Interviewer: Which surface of the target does the binder cover?

Designer: It covers several strands and neighboring helices of ZraR, a transcriptional regulatory protein from the Burkholderia cepacia complex. Every structure and outcome here comes from computation, and none from measurement.

Interviewer: The target sequence is: MRSLGGEAREFASGPAFLASDVVSRTGCLICDLQMPEMDGLEVLAEMEARSLHIPTLLVTAFVSARASERVRASTALCLLEKPIDAQELEGWLARALGYG

The starting design, a 73-residue minibinder, is: PTVRIRLAGDYAFVLVDDRLWVFNARLLMSDSPSPNIAVIPLERPAAPGFAEAFDRLSDEELERLGEEYRRAR

Predicted starting complex, target first:
Amino acid sequence: MRSLGGEAREFASGPAFLASDVVSRTGCLICDLQMPEMDGLEVLAEMEARSLHIPTLLVTAFVSARASERVRASTALCLLEKPIDAQELEGWLARALGYG
Amino acid sequence: PTVRIRLAGDYAFVLVDDRLWVFNARLLMSDSPSPNIAVIPLERPAAPGFAEAFDRLSDEELERLGEEYRRAR
Repeated sequence: MRSLGGEAREFASGPAFLASDVVSRTGCLICDLQMPEMDGLEVLAEMEARSLHIPTLLVTAFVSARASERVRASTALCLLEKPIDAQELEGWLARALGYG
Repeated sequence: PTVRIRLAGDYAFVLVDDRLWVFNARLLMSDSPSPNIAVIPLERPAAPGFAEAFDRLSDEELERLGEEYRRAR
């Protein structure tokens, strides 16, 4: 059995994630809205262009009206302001992974 | 699925049914530039019983697991 640490996947950028072999096996994405090169909404748009409908939680250090509007117009499940409470994240992950 | 999360040290430990995922808690807690994306993979059926062991680990044991995760990357 592999160590527990070998099964998690983290990425420093949208292009790194989108180029990886894990995109097609992703059940839920937790993604910073503001990132270098591609923001989180551009990552969502690329996934949708590939016909991948991956449940996505966007996170940000600061929620603004502009960011909230952009997220509401997207397929993201939510926009969460850091610091994110663990129990709140449990609820969103449960929704993302299979409760309709 | 059943989802449980524990934070210990710099790590977030996410248990989905019987599978454990670990990522850097800074994604949840600050605007640090890395990591910016954490992936929860689609499930494969897990071996039973791991969830009970997870609940019994101390914060110190979880921190050691997080450090093993960091070194394995």

What happens with tyrosine in place of both the binder's Phe23 and Leu27, and phenylalanine in place of Tyr69?

Designer: That variant ranks far worse and has no reliable placement on the target. Originally, Phe23 and Leu27 rest against the target's Ile30, and Tyr69 against its Ala8. Tyrosines may be too bulky or polar beside Ile30, but no mutation can be blamed individually.

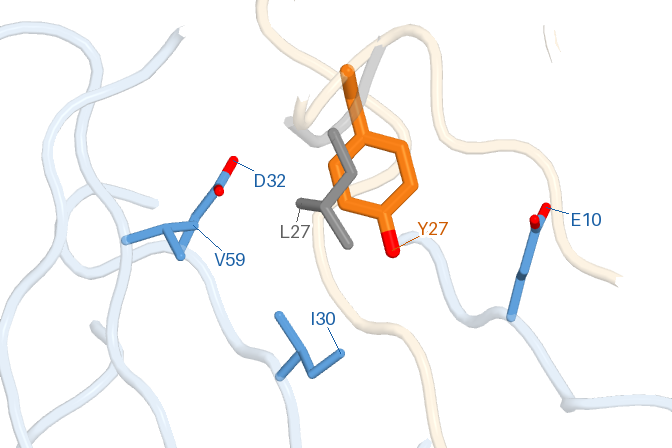
Tyrosine in place of Leu27 near target Glu10, Ile30, Asp32 and Val59, with the old side chain gray, the new one orange and target residues blue. Here and below, any dashes link polar atoms that lie close in one sampled model; a bond that most other predictions lack is treated as absent in the text.

Interviewer: What about histidine in place of Ile40, and glutamine in place of both Pro41 and Phe50?

Designer: Predicted binding is reduced, and the pose is uncertain. Ile40, on the binder's fourth strand, originally meets the target's Cys28 and Leu97, while Phe50 meets its Leu4 and Pro41 only grazes the surface. Polar replacements plausibly suit these hydrophobic contacts poorly.

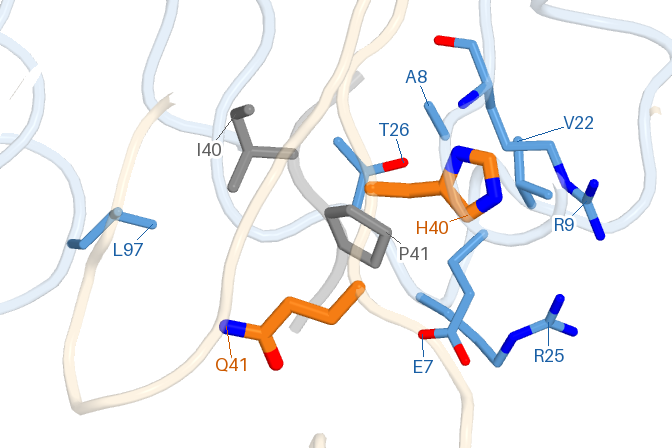
Histidine in place of Ile40 and glutamine in place of Pro41, overlaid on the earlier pose near target Glu7, Arg25, Thr26 and Leu97.

Interviewer: And leucine in place of Val22, glutamine in place of Arg26 and tyrosine in place of Leu28?

Designer: It ranks about the same. Positions 22 and 26 have little target contact either way. In the binder's first helix, Tyr28 trades leucine's packing against the target's Ile84 and Leu89 for contact with Ile30. It keeps the backbone hydrogen bond to Ile84, which may explain the tolerance.

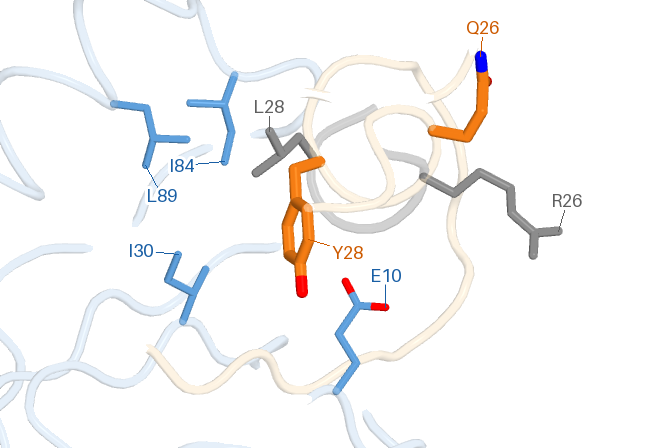
Tyrosine in place of Leu28 and glutamine in place of Arg26, with target Glu10, Ile30, Ile84 and Leu89.

Interviewer: What does arginine in place of Pro1 do?

Designer: Predicted binding is essentially unchanged. The terminal proline lies against the target's Leu97 and Gly98, whereas arginine finds no lasting partner. The binder's Val3 and Val16 gain contact with the target's Tyr99, perhaps compensating.

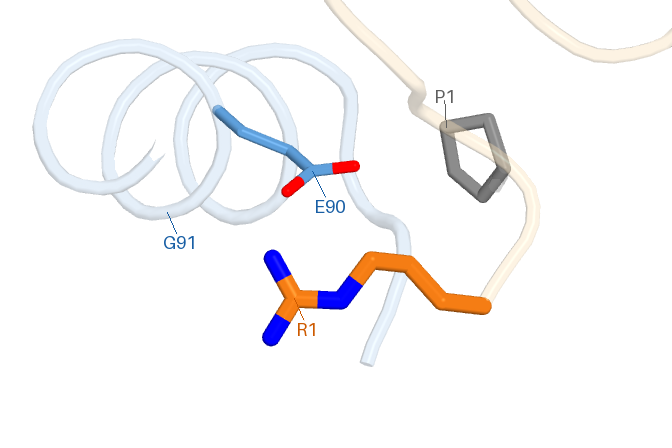
Arginine in place of Pro1 near target Glu90 and Gly91, with the old binder overlaid on the new pose.

Interviewer: How does leucine in place of Ile37 fare?

Designer: The ranking hardly moves. Both side chains sit on the fourth strand among the target's Phe11, Phe17, Leu29, Cys31 and Met35, and leucine also reaches Ser13. This hydrophobic pocket seems to accept either shape.

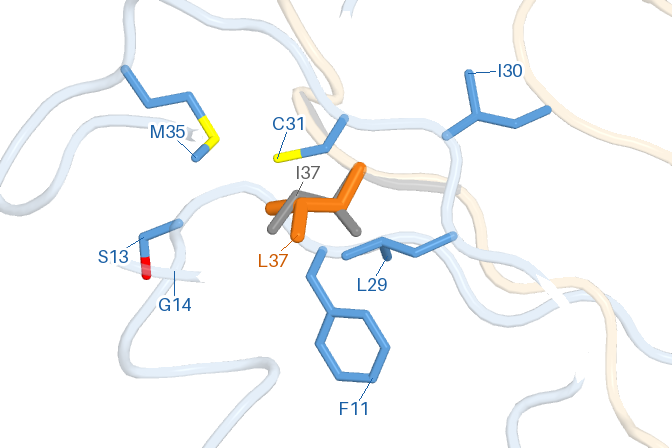
Leucine in place of Ile37 among target Phe11, Ser13, Leu29, Cys31 and Met35.

Interviewer: Take asparagine in place of Val3, aspartate in place of Met29, leucine in place of Tyr69 and lysine in place of Arg73.

Designer: This is a far poorer predicted binder, with no dependable pose. In the starting design, Val3 nestles against the target's helix at Glu90, Leu93 and Ala94. Met29 meets the target's Pro83, Tyr69 meets its Ala8, and Arg73 forms a salt bridge with its Glu10. Making nonpolar contacts polar could be costly, though the effects cannot be separated.

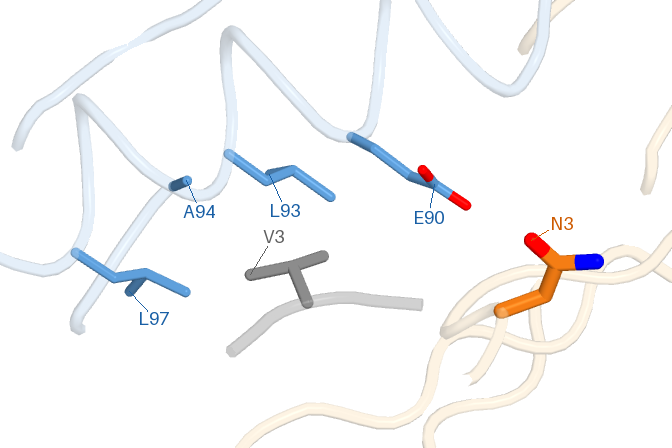
Asparagine in place of Val3, overlaid on the earlier pose beside target Glu90, Leu93, Ala94 and Leu97.

Interviewer: And histidine in place of Arg19?

Designer: Predicted binding stays about level. Arginine, on the third strand, only brushes the target's Glu7, and histidine makes no consistent contact, so there is apparently little to lose.

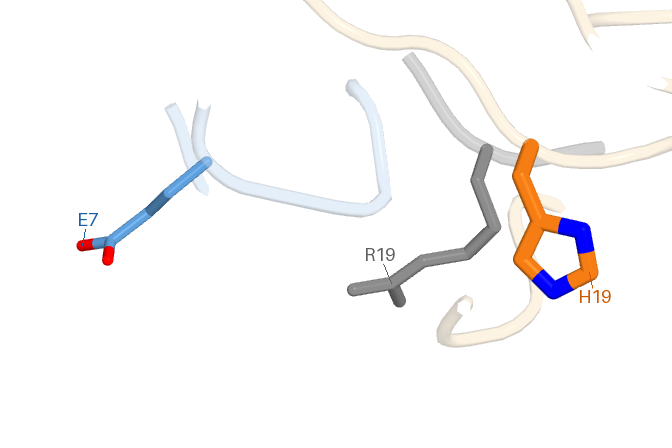
Histidine in place of Arg19, with target Glu7.

Interviewer: What about aspartate in place of Leu28, and asparagine in place of both Asp31 and Leu42?

Designer: The variant is predicted to bind more weakly. Asp28 loses leucine's packing against the target's Ile84 and Leu89, along with the backbone bond that tyrosine preserves. Position 31 loses only a faint touch on the target's Ala61, and Asn42 still holds its Arg25 and Thr26, though not Gly27. A charge beside hydrophobic residues is my suspect, but it isn't tested alone.

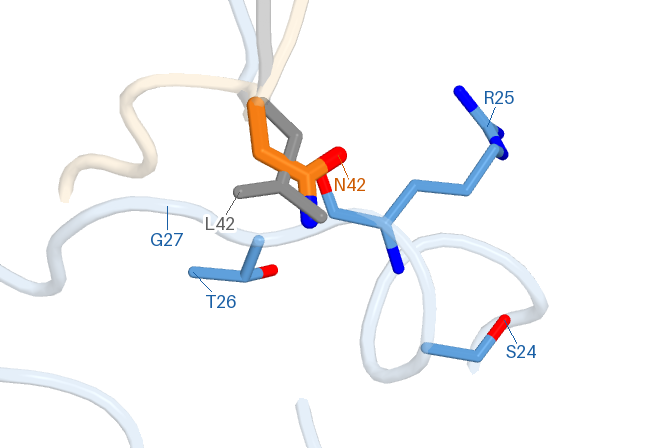
Asparagine in place of Leu42, beside target Ser24, Arg25, Thr26 and Gly27.

Interviewer: What comes of valine in place of Ile5?

Designer: It ranks better and becomes the working design. On the first strand, valine keeps isoleucine's packing against the target's Ala86, Leu89 and Glu90, but drops a backbone hydrogen bond to Glu90. The smaller side chain may fit this helix more easily, though the contacts don't explain the gain.

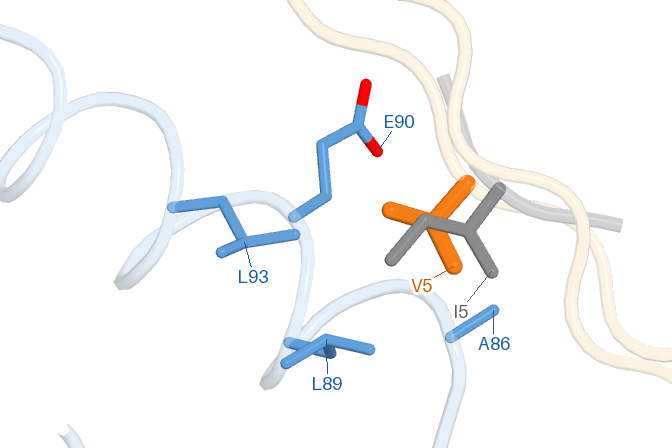
Valine in place of Ile5, against target Ala86, Leu89, Glu90 and Leu93.

Interviewer: Now consider leucine in place of Ile40, glutamine in place of Leu42, alanine in place of Glu43 and phenylalanine in place of Leu65.

Designer: Against the working design, predicted binding is about unchanged, so none is kept. Leu40 retains its strand pairing and adds the target's Leu93. Gln42 preserves leucine's contacts, suggesting that this loop position tolerates polarity. Ala43 gives up a marginal contact with the target's Arg25, and Phe65 still meets its Leu4.

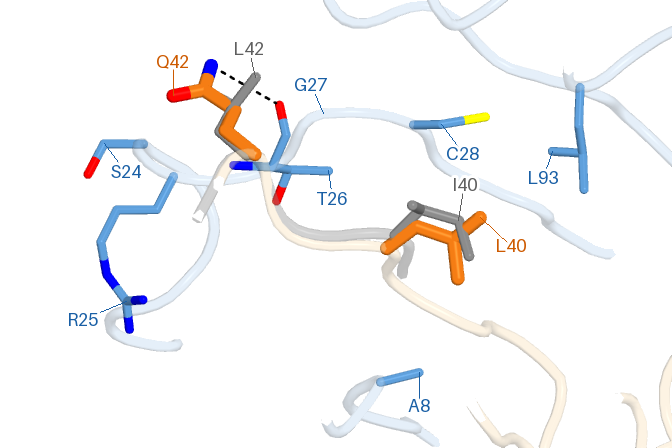
Leucine in place of Ile40 and glutamine in place of Leu42, near target Arg25, Thr26, Gly27, Cys28 and Leu93.

Interviewer: And glutamine in place of Met29, valine in place of Ala38, alanine in place of Val39 and leucine in place of Ile40?

Designer: Predicted binding is improved, and all four join the working design. Positions 38 to 40 keep their backbone bonds to the target's Ile30, Arg9, Gly27 and Cys28. Ala39 still touches the target's Phe17 and Thr26 but no longer packs against Arg9, Phe11 or Val22, while position 29 stays peripheral. The binder's Leu27 gains the target's Asp32 and Val59. The strand may settle more comfortably, but the credit belongs to the group.

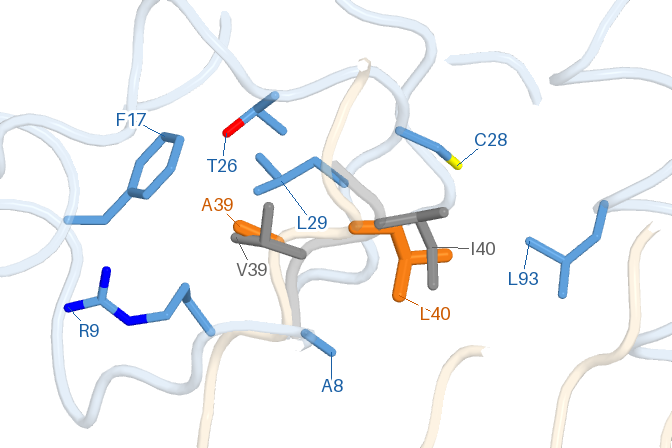
Alanine in place of Val39 and leucine in place of Ile40, with target Arg9, Phe17, Thr26, Cys28 and Leu93.

Interviewer: What does alanine in place of Pro35 change?

Designer: It ranks much the same and isn't carried forward. Proline, in the loop before the fourth strand, leans on the target's Glu10, whereas alanine only skims Glu10 through Ala12. That packing seems dispensable.

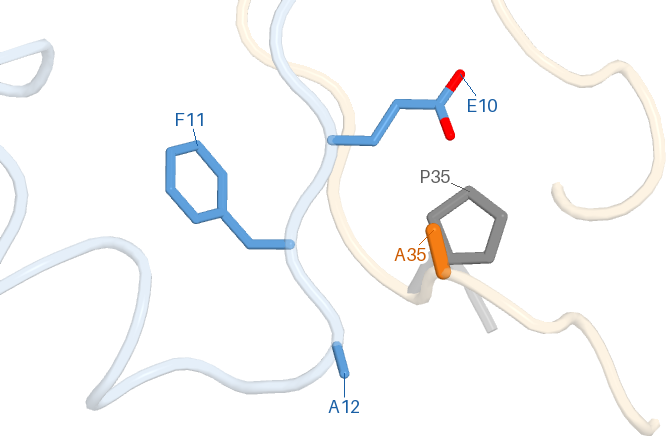
Alanine in place of Pro35, beside target Glu10, Phe11 and Ala12.

Interviewer: How about alanine in place of Trp21, glutamate in place of Ser30 and arginine in place of Asn36?

Designer: This is a better predicted binder and becomes the working design. Arg36 keeps asparagine's backbone bonds to the target's Phe11 and Asp32. It loses a hydrogen bond to Ala12 but reaches Pro36 and forms a salt bridge with Asp32. Glu30 gains a backbone hydrogen bond to the target's Lys82, while Ala21 gives up tryptophan's contacts with its Gly6 and Leu97. The charge pairing is a plausible contributor, though no variant isolates it.

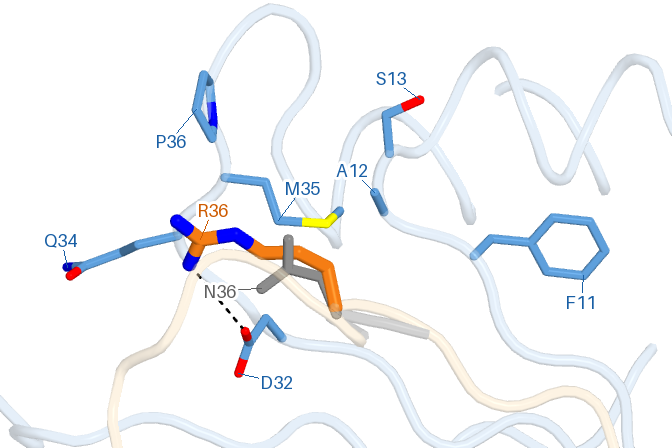
Arginine in place of Asn36, near target Phe11, Ala12, Asp32, Met35 and Pro36.

Interviewer: And valine in place of Pro41?

Designer: The variant is predicted to bind more tightly, so the working design takes it on. Proline, just past the fourth strand, lies against the target's Glu7. Valine adds a backbone hydrogen bond to Glu7 and packing against Val22 and Arg25. Unlike proline, it has a backbone NH to donate, which probably helps extend the strand pairing.

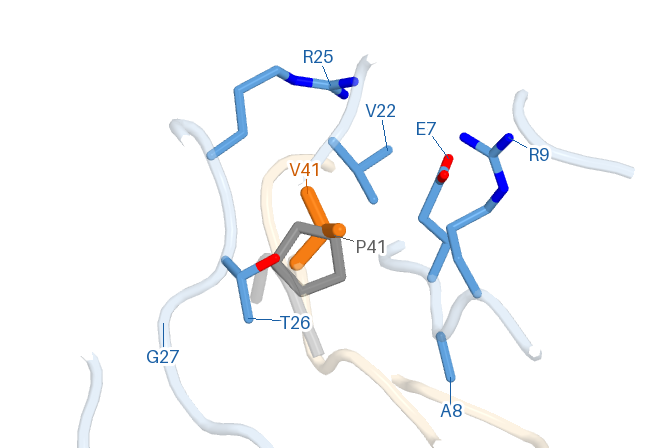
Valine in place of Pro41, with target Glu7, Val22, Arg25 and Thr26.

Interviewer: What happens with glycine in place of Arg44?

Designer: It ranks worse. Arginine, in the same loop, only lightly contacts the target's N-terminal stretch. Glycine gains a backbone bond to the target's Gly5, but the binder's Leu42 loses its bond to Glu7 and its Arg4 loses a salt bridge with Glu90. Added flexibility may unsettle the loop and shift the binder.

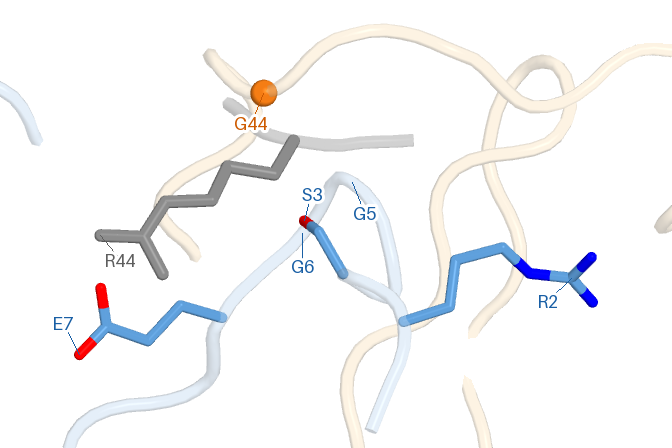
Glycine in place of Arg44, near target Arg2, Ser3, Gly5, Gly6 and Glu7.

Interviewer: And asparagine in place of Val5, tyrosine in place of Val38 and threonine in place of Ala39?

Designer: Predicted binding is greatly reduced. Asn5 keeps the target's Ala86 but loses Leu89 and Glu90. Tyr38 adds contact with the target's Glu10, and Thr39 adds Phe11, Leu29 and a hydrogen bond to Arg9's backbone. Polar groups in hydrophobic surroundings, or crowding along the strand, could outweigh those additions.

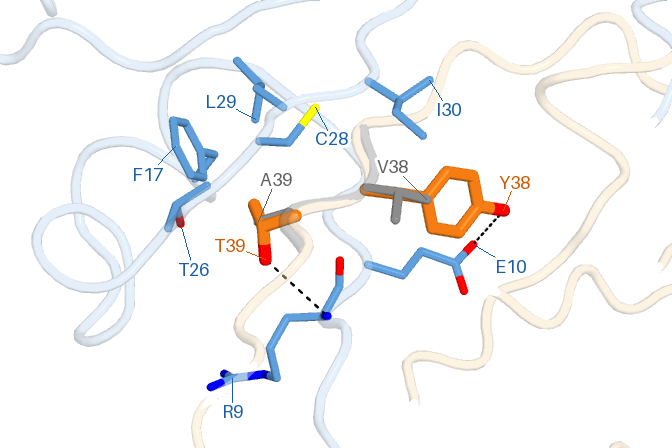
Threonine in place of Ala39 and tyrosine in place of Val38, with target Arg9, Glu10, Phe17, Leu29 and Ile30.

Interviewer: Which design is best overall?

Designer: The working design carrying Val5, Ala21, Gln29, Glu30, Arg36, Val38, Ala39, Leu40 and Val41. It ranks far better than the start, and its interface is confidently predicted.

Its sequence is: PTVRVRLAGDYAFVLVDDRLAVFNARLLQEDSPSPRIVALVLERPAAPGFAEAFDRLSDEELERLGEEYRRAR

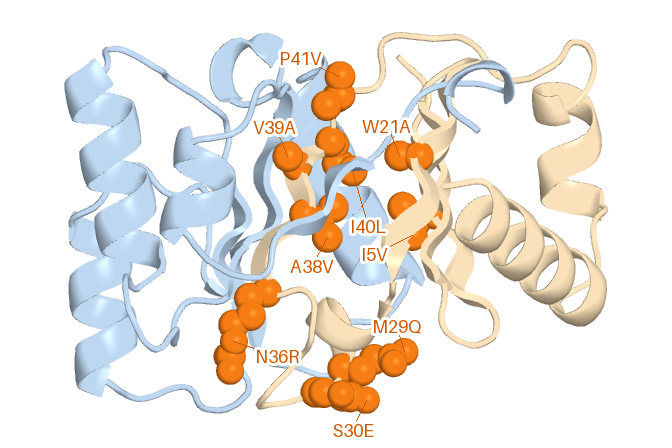
The whole final complex, with the target pale blue, the binder pale orange and side chains that differ from the start as orange spheres.

Interviewer: What does this target want from a binder?

Designer: The predictions favor a segment at binder positions 36 to 41 that pairs its backbone with target strands on both sides. It suits isoleucine or leucine at 37, compact residues at 38 and 39, an aliphatic one at 40 and valine rather than proline at 41. Arginine at 36 complements the target's Asp32, although it and the preferences at 38 to 40 come from combined mutations.

Elsewhere, they favor small hydrophobic residues at binder positions 3 and 5 against the target's helix, and nonpolar ones at 23, 27 and 28 around its Ile30 and Ile84. They argue against glycine at 44 and, more tentatively, against polar groups at 3, 5 and 40, a charge at 28 or bulk at 38.